The binder, an antibody Fv, covers a face of Desulfovibrio HPr, a phosphocarrier protein, where a short, leucine-rich helix lies beside loops and more polar strands.

Target sequence: MEDIEILPEGARLTLRLMMANGLHARPAARISKEAQRYRSSIRIISENGEADAKSILDVLSLAIPHNSLCTLEATGPDAREAVAAVGTIFLQQD

Starting antibody: VH: QVQLVQSGAEVKKPGSSVKVSCKASGYTFINYAIHWVRQAPGQGLEWMGIIFPIYGLAYYNQRFKGRVTITADESTSTAYMELSSLRSEDTAVYYCARAAKHTTIIRYWGQGTLVTVSS VL: DIVMTQTPLSLSVTPGQPASISCRSSQSLVDSFGTNRLHWYLQKPGQSPQLLIYKASNRASGVPDRFSGSGSGTDFTLKISRVEAEDVGVYYCMQSVNDRFTFGQGTKLEIK

All structures and binding outcomes here are computed by a model, not measured. Antibody residues carry H: or L: for the heavy or light chain and are numbered sequentially along each; unprefixed residues belong to the target. Each variant is built on the parent, the best design so far.

Can you tell me if H:Tyr59Ile, H:Thr104Val and L:Asp99Tyr together compromise binding? Yes, predicted binding is compromised. All three positions still touch Leu57, but the smaller H:Ile59 no longer reaches Ile56 or Leu60, and H:His102 loses its hydrogen bond to Asn48. Thinner coverage of the helix may contribute, though no swap is tested alone here.

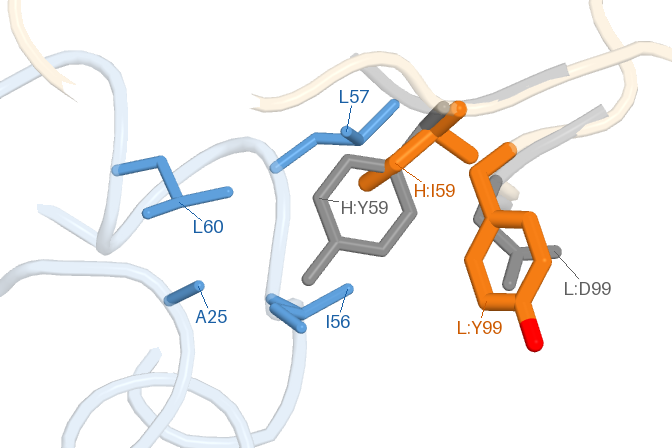
H:Tyr59Ile and L:Asp99Tyr near Ile56, Leu57 and Leu60, with old side chains gray, new ones orange and target residues blue. Dashes in these pictures mark polar contacts in a single prediction; a bond that most other predictions lack is treated as absent in the text.

Gain, loss or no change from H:Tyr59Met with H:Thr104Tyr? A predicted loss. The methionine keeps Ile56 and Leu57 but gives up Leu60, while H:Tyr104 leaves Leu57 and only grazes Asp58. Despite new contacts elsewhere, H:His102 loses Asn48 and a backbone hydrogen bond to Ser61, suggesting that the bulky tyrosine unsettles CDR-H3.

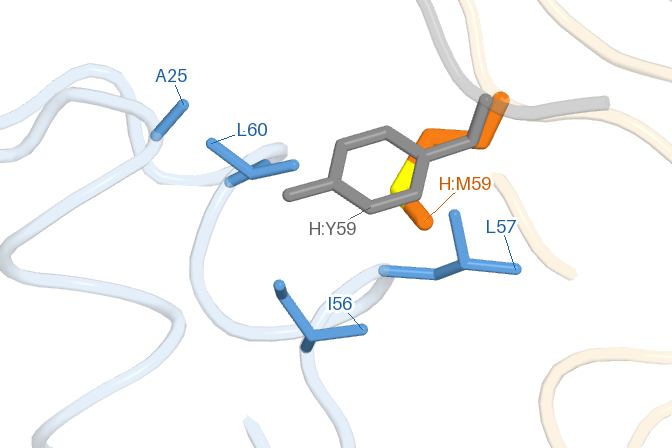
H:Tyr59Met beside Ala25, Ile56, Leu57 and Leu60.

Does L:Asp99Leu sacrifice binding strength? Yes, modelled strength drops. Leucine looks a natural partner for Leu57, but the aspartate already touches that residue, and the hydrogen bond from H:His102 to Asn48 disappears again. Extra hydrophobicity at this CDR-L3 position apparently buys nothing.

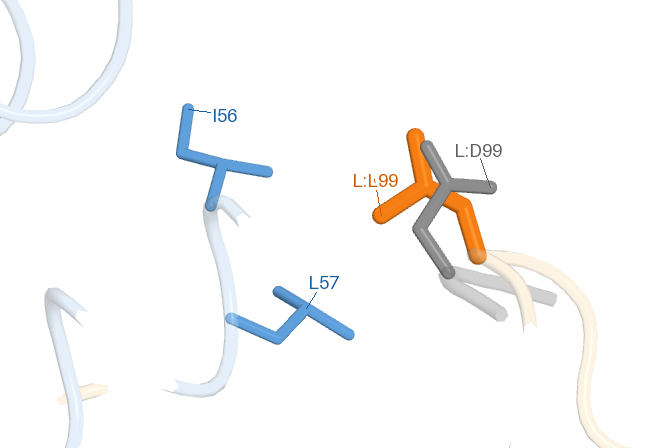
L:Asp99Leu next to Ile56 and Leu57.

How does the variant with H:Tyr59Met, H:His102Leu and L:Phe33Glu compare with the parent in affinity? It is predicted to fall far short. The antibody cannot be placed reliably, so only the old contacts offer clues. Leucine cannot make the side-chain hydrogen bonds of H:His102, and glutamate brings negative charge to where L:Phe33 lies against Ile42, Arg43 and the acidic Asp52.

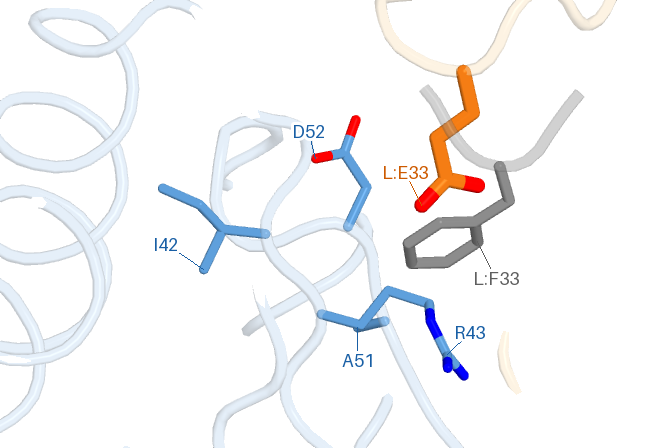
L:Phe33Glu with Ile42, Arg43, Ala51 and Asp52.

Could you say whether the binder attaches better after H:Ile50Tyr, L:Ser32Lys and L:Phe101Ile? No, it is expected to attach far less well, and no trustworthy bound arrangement emerges. In the parent, L:Ser32 fits against Ser41 and hydrogen-bonds to Asp52, while L:Phe101 and, marginally, H:Ile50 meet Leu57. Two larger side chains may crowd these spots just as Leu57 loses its phenylalanine partner.

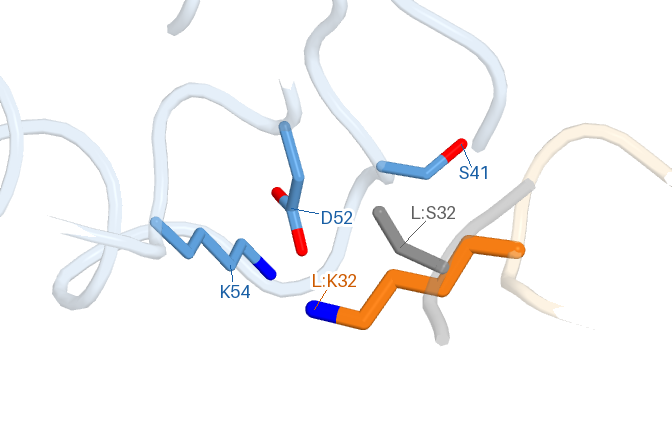
L:Ser32Lys near Ser41, Asp52 and Lys54.

Does L:Phe33Ile compromise binding? It doesn't; predicted binding strengthens, and this variant becomes the parent. Isoleucine lets go of Ile42 but stays against Arg43 and Asp52. New hydrogen bonds join the L:Ser32 backbone to Asp52 and L:Asp99 to Ser55. The light chain seems to settle more favorably, even though L:Asp31 now sits near the like-charged Asp58.

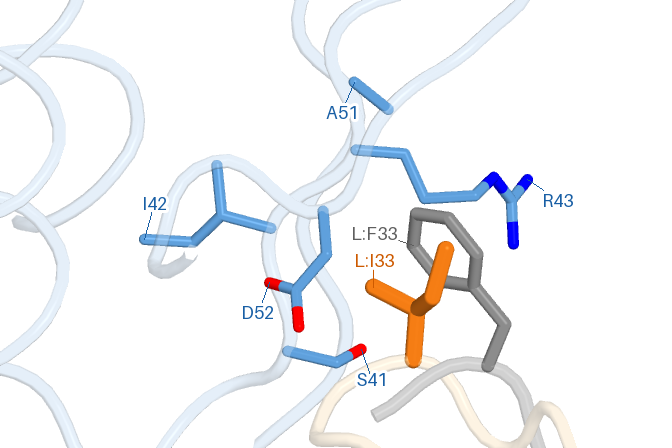
L:Phe33Ile beside Ile42, Arg43 and Asp52.

Is H:Ile50Val a gain, a loss or no change? A computed loss. Either side chain only brushes Leu57, so direct contact explains little. The effect may be indirect: L:Asp99 parts from Ser55, and a backbone hydrogen bond to Ser61 passes from H:His102 to H:Thr103.

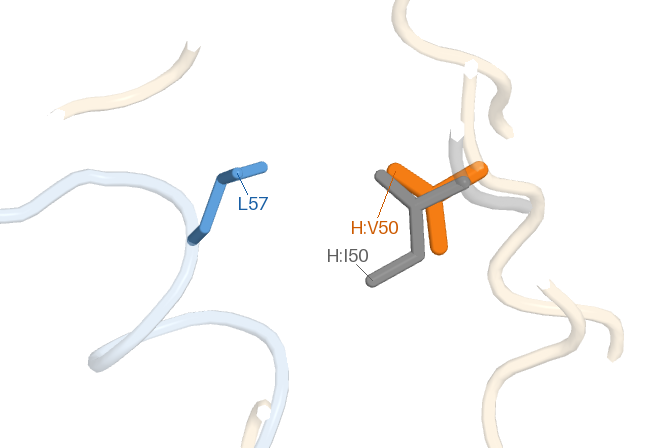
H:Ile50Val next to Leu57.

Do H:Tyr55Phe, H:His102Arg and L:Asp31Ser sacrifice binding strength? Yes, the prediction is weaker. H:Phe55 still lies against Leu23, His24 and Leu60 but lacks the hydroxyl that bonds to the Leu23 backbone. H:Arg102 trades Asn48 for Gly49 and the Glu47 backbone, and L:Asp99 loses its bonds to Ser55 and Ile56. L:Ser31 removes a repulsive charge near Asp52 and Asp58, but any benefit appears outweighed.

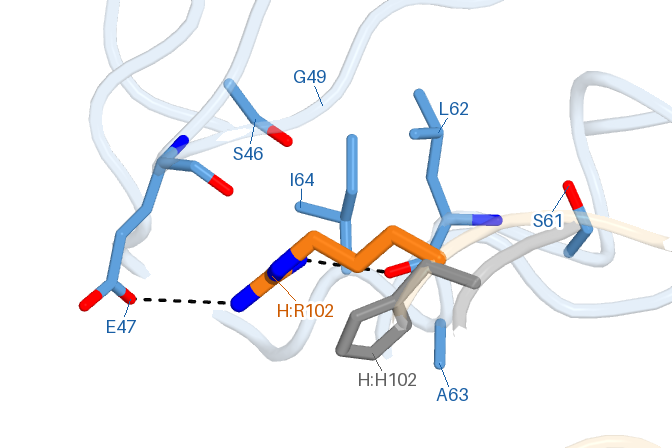
H:His102Arg among Glu47, Gly49, Ser61 and Leu62.

How does affinity with H:Phe52Asp, H:His102Tyr and L:Asp99Ile compare with the parent's? It is modelled to fall far below, with no dependable structure of the complex. Plausibly all three hurt: a charge replaces the ring covering Leu57, Leu60 and Ser61, tyrosine may not fit the histidine's place by Asn48 and Leu62, and isoleucine cannot reproduce the aspartate's hydrogen bonds.

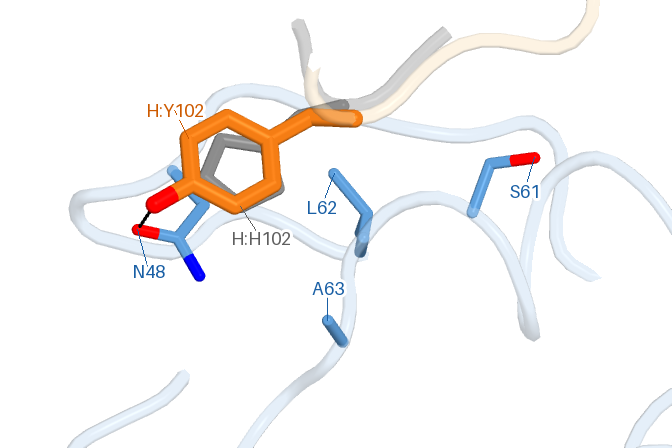
H:His102Tyr with Asn48, Ser61, Leu62 and Ala63.

Does the binder attach better after H:Asn31Gly and L:Leu29Val? Yes, it is predicted to, and both swaps carry forward. Neither position makes lasting contact with the target before or after, so contacts do not explain the gain. A change in the shape or flexibility of CDR-H1 or CDR-L1 is one possibility.

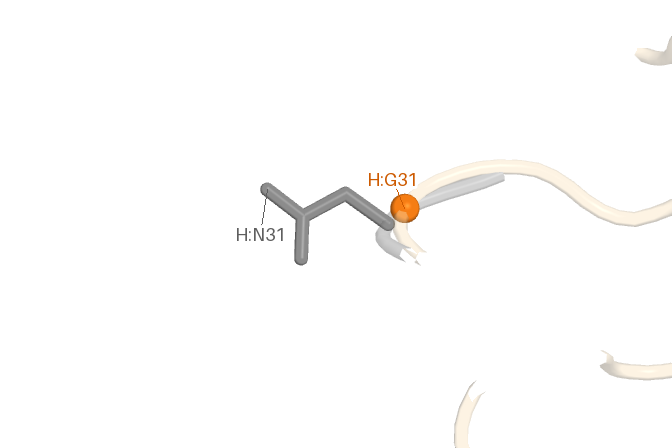
H:Asn31Gly, with no target residue close enough to draw.

Can you tell me if H:Leu57Tyr, L:Asp31Arg and L:Ile33Trp compromise binding? They don't; computed binding strengthens, and all three enter the parent. H:Tyr57 adds Ile56 to its contacts with Ala25 and Leu60. L:Arg31 turns repulsion from Asp52 and Asp58 into salt bridges, while L:Trp33 spreads over Arg43, Glu50, Ala51 and Asp52 and hydrogen-bonds to Glu50. Together these gains seem to outweigh the lost bonds between H:His102 and Ser61.

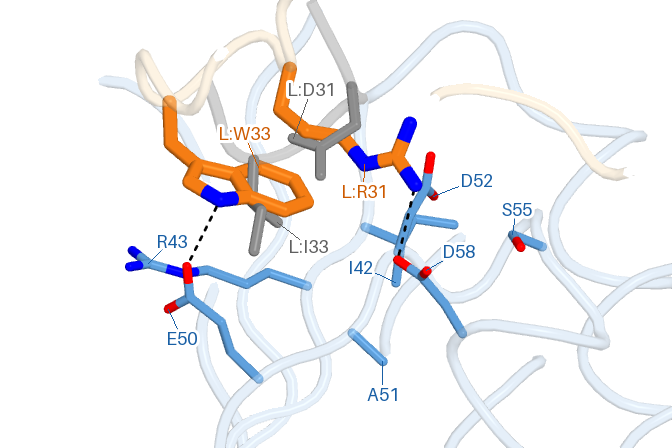
L:Ile33Trp and L:Asp31Arg near Arg43, Glu50, Asp52 and Asp58, with the old binder laid onto the new pose.

Gain, loss or no change from L:Arg37Met? A loss in predicted binding. The arginine forms a salt bridge with Asp58, whereas uncharged methionine finds no stable partner on the target. Since this swap stands alone, it is good evidence that the charge pair matters.

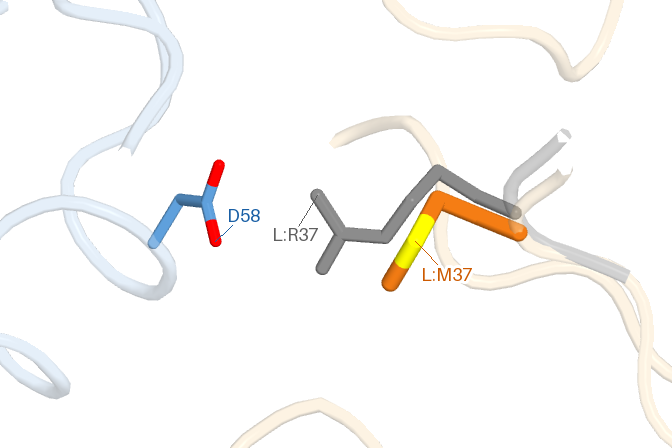
L:Arg37Met opposite Asp58.

Does L:Arg31Asn sacrifice binding strength? No, modelled strength is about the same, and the parent keeps its arginine. The salt bridges to Asp52 and Asp58 vanish without replacement, so they appear dispensable. If this position contributes to the earlier gain, removing the aspartate probably matters more than adding a positive charge.

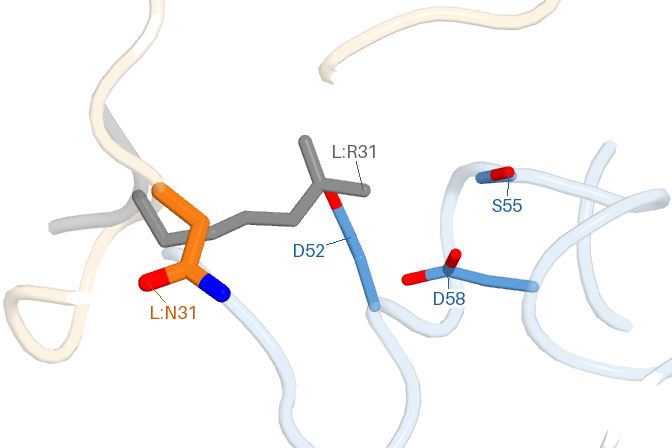
L:Arg31Asn near Asp52, Ser55 and Asp58.

How does the variant with H:Phe52Leu, L:Arg37His and L:Asp99Ser compare with the parent? Its expected affinity falls far short. H:Leu52 retains Leu60 but loses Leu57 and Ser61, and L:His37 scarcely reaches Asp58. L:Ser99 still touches Leu57, without the hydrogen bonds to Ser55 and the backbone of Ile56 and Leu57. Loosening several holds on the same helix may explain the size of the drop.

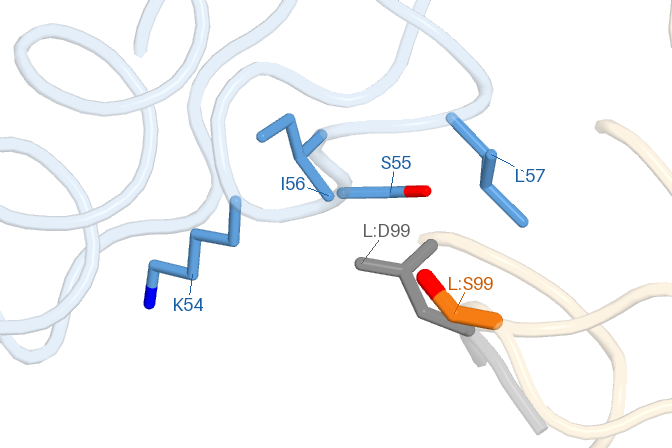
L:Asp99Ser beside Lys54, Ser55, Ile56 and Leu57.

Could you say whether the binder attaches better after H:Thr104Ile and L:Trp33Ile? No, it is predicted to attach less well. H:Ile104 meets Leu57 as threonine does, while L:Ile33 keeps Arg43 and Asp52 but gives up Glu50 and Ala51. H:His102 regains Ser61, yet H:Tyr57 and H:Tyr59 slip off Ile56. Reduced coverage is a likely cause, though the swaps cannot be separated.

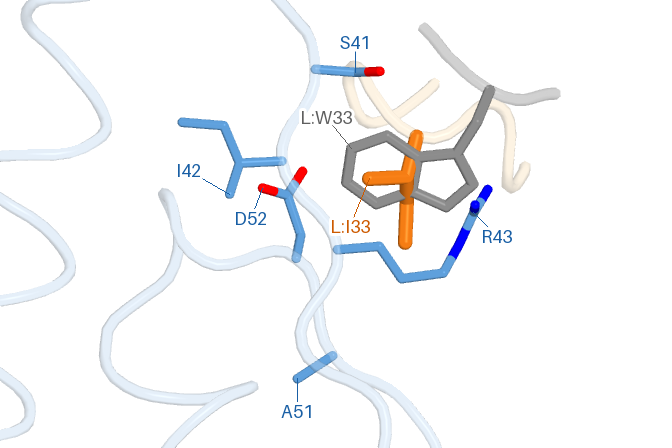
L:Trp33Ile near Arg43, Ala51 and Asp52, with the old binder laid onto the new pose.

The best design overall differs from the start by H:Asn31Gly, H:Leu57Tyr, L:Leu29Val, L:Asp31Arg and L:Phe33Trp. It is predicted to bind far better than the start, through a confidently modelled interface.

Its sequence: VH: QVQLVQSGAEVKKPGSSVKVSCKASGYTFIGYAIHWVRQAPGQGLEWMGIIFPIYGYAYYNQRFKGRVTITADESTSTAYMELSSLRSEDTAVYYCARAAKHTTIIRYWGQGTLVTVSS VL: DIVMTQTPLSLSVTPGQPASISCRSSQSVVRSWGTNRLHWYLQKPGQSPQLLIYKASNRASGVPDRFSGSGSGTDFTLKISRVEAEDVGVYYCMQSVNDRFTFGQGTKLEIK

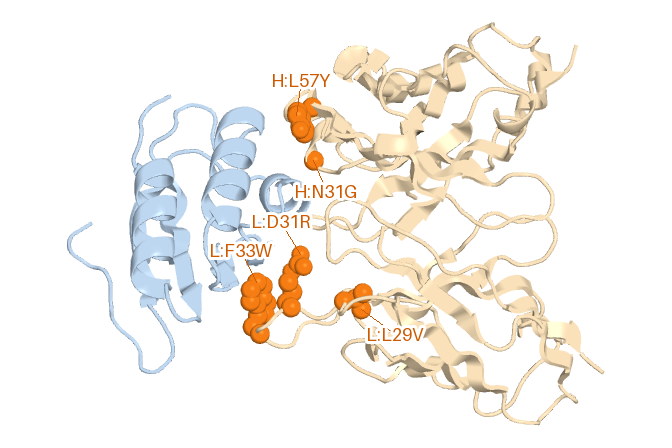
The final complex, with the target pale blue, the binder pale orange and side chains that differ from the start as orange spheres.

The predictions favor a largely aromatic cover over Ile56, Leu57 and Leu60, supplied by H:Phe52, H:Tyr55, H:Tyr57, H:Tyr59 and L:Phe101, with isoleucine rather than valine at H:50. Around it they favor specific polar partners: H:His102 for Asn48 and the Leu62 backbone, L:Asp99 for Ser55 and the start of the helix, and L:Arg37 for Asp58. Against the strands, the best design pairs a small L:Ser32 with a broad L:Trp33, although size alone is no guide, since isoleucine outdoes phenylalanine there. Arginine and asparagine serve about equally at L:31.

The clearest things to avoid are removing the charge of L:Arg37 and making L:99 hydrophobic. On the less direct evidence of combined swaps, the predictions also discourage replacing H:His102, stripping rings from H:52 or H:59, and placing acidic side chains near Asp52 and Asp58.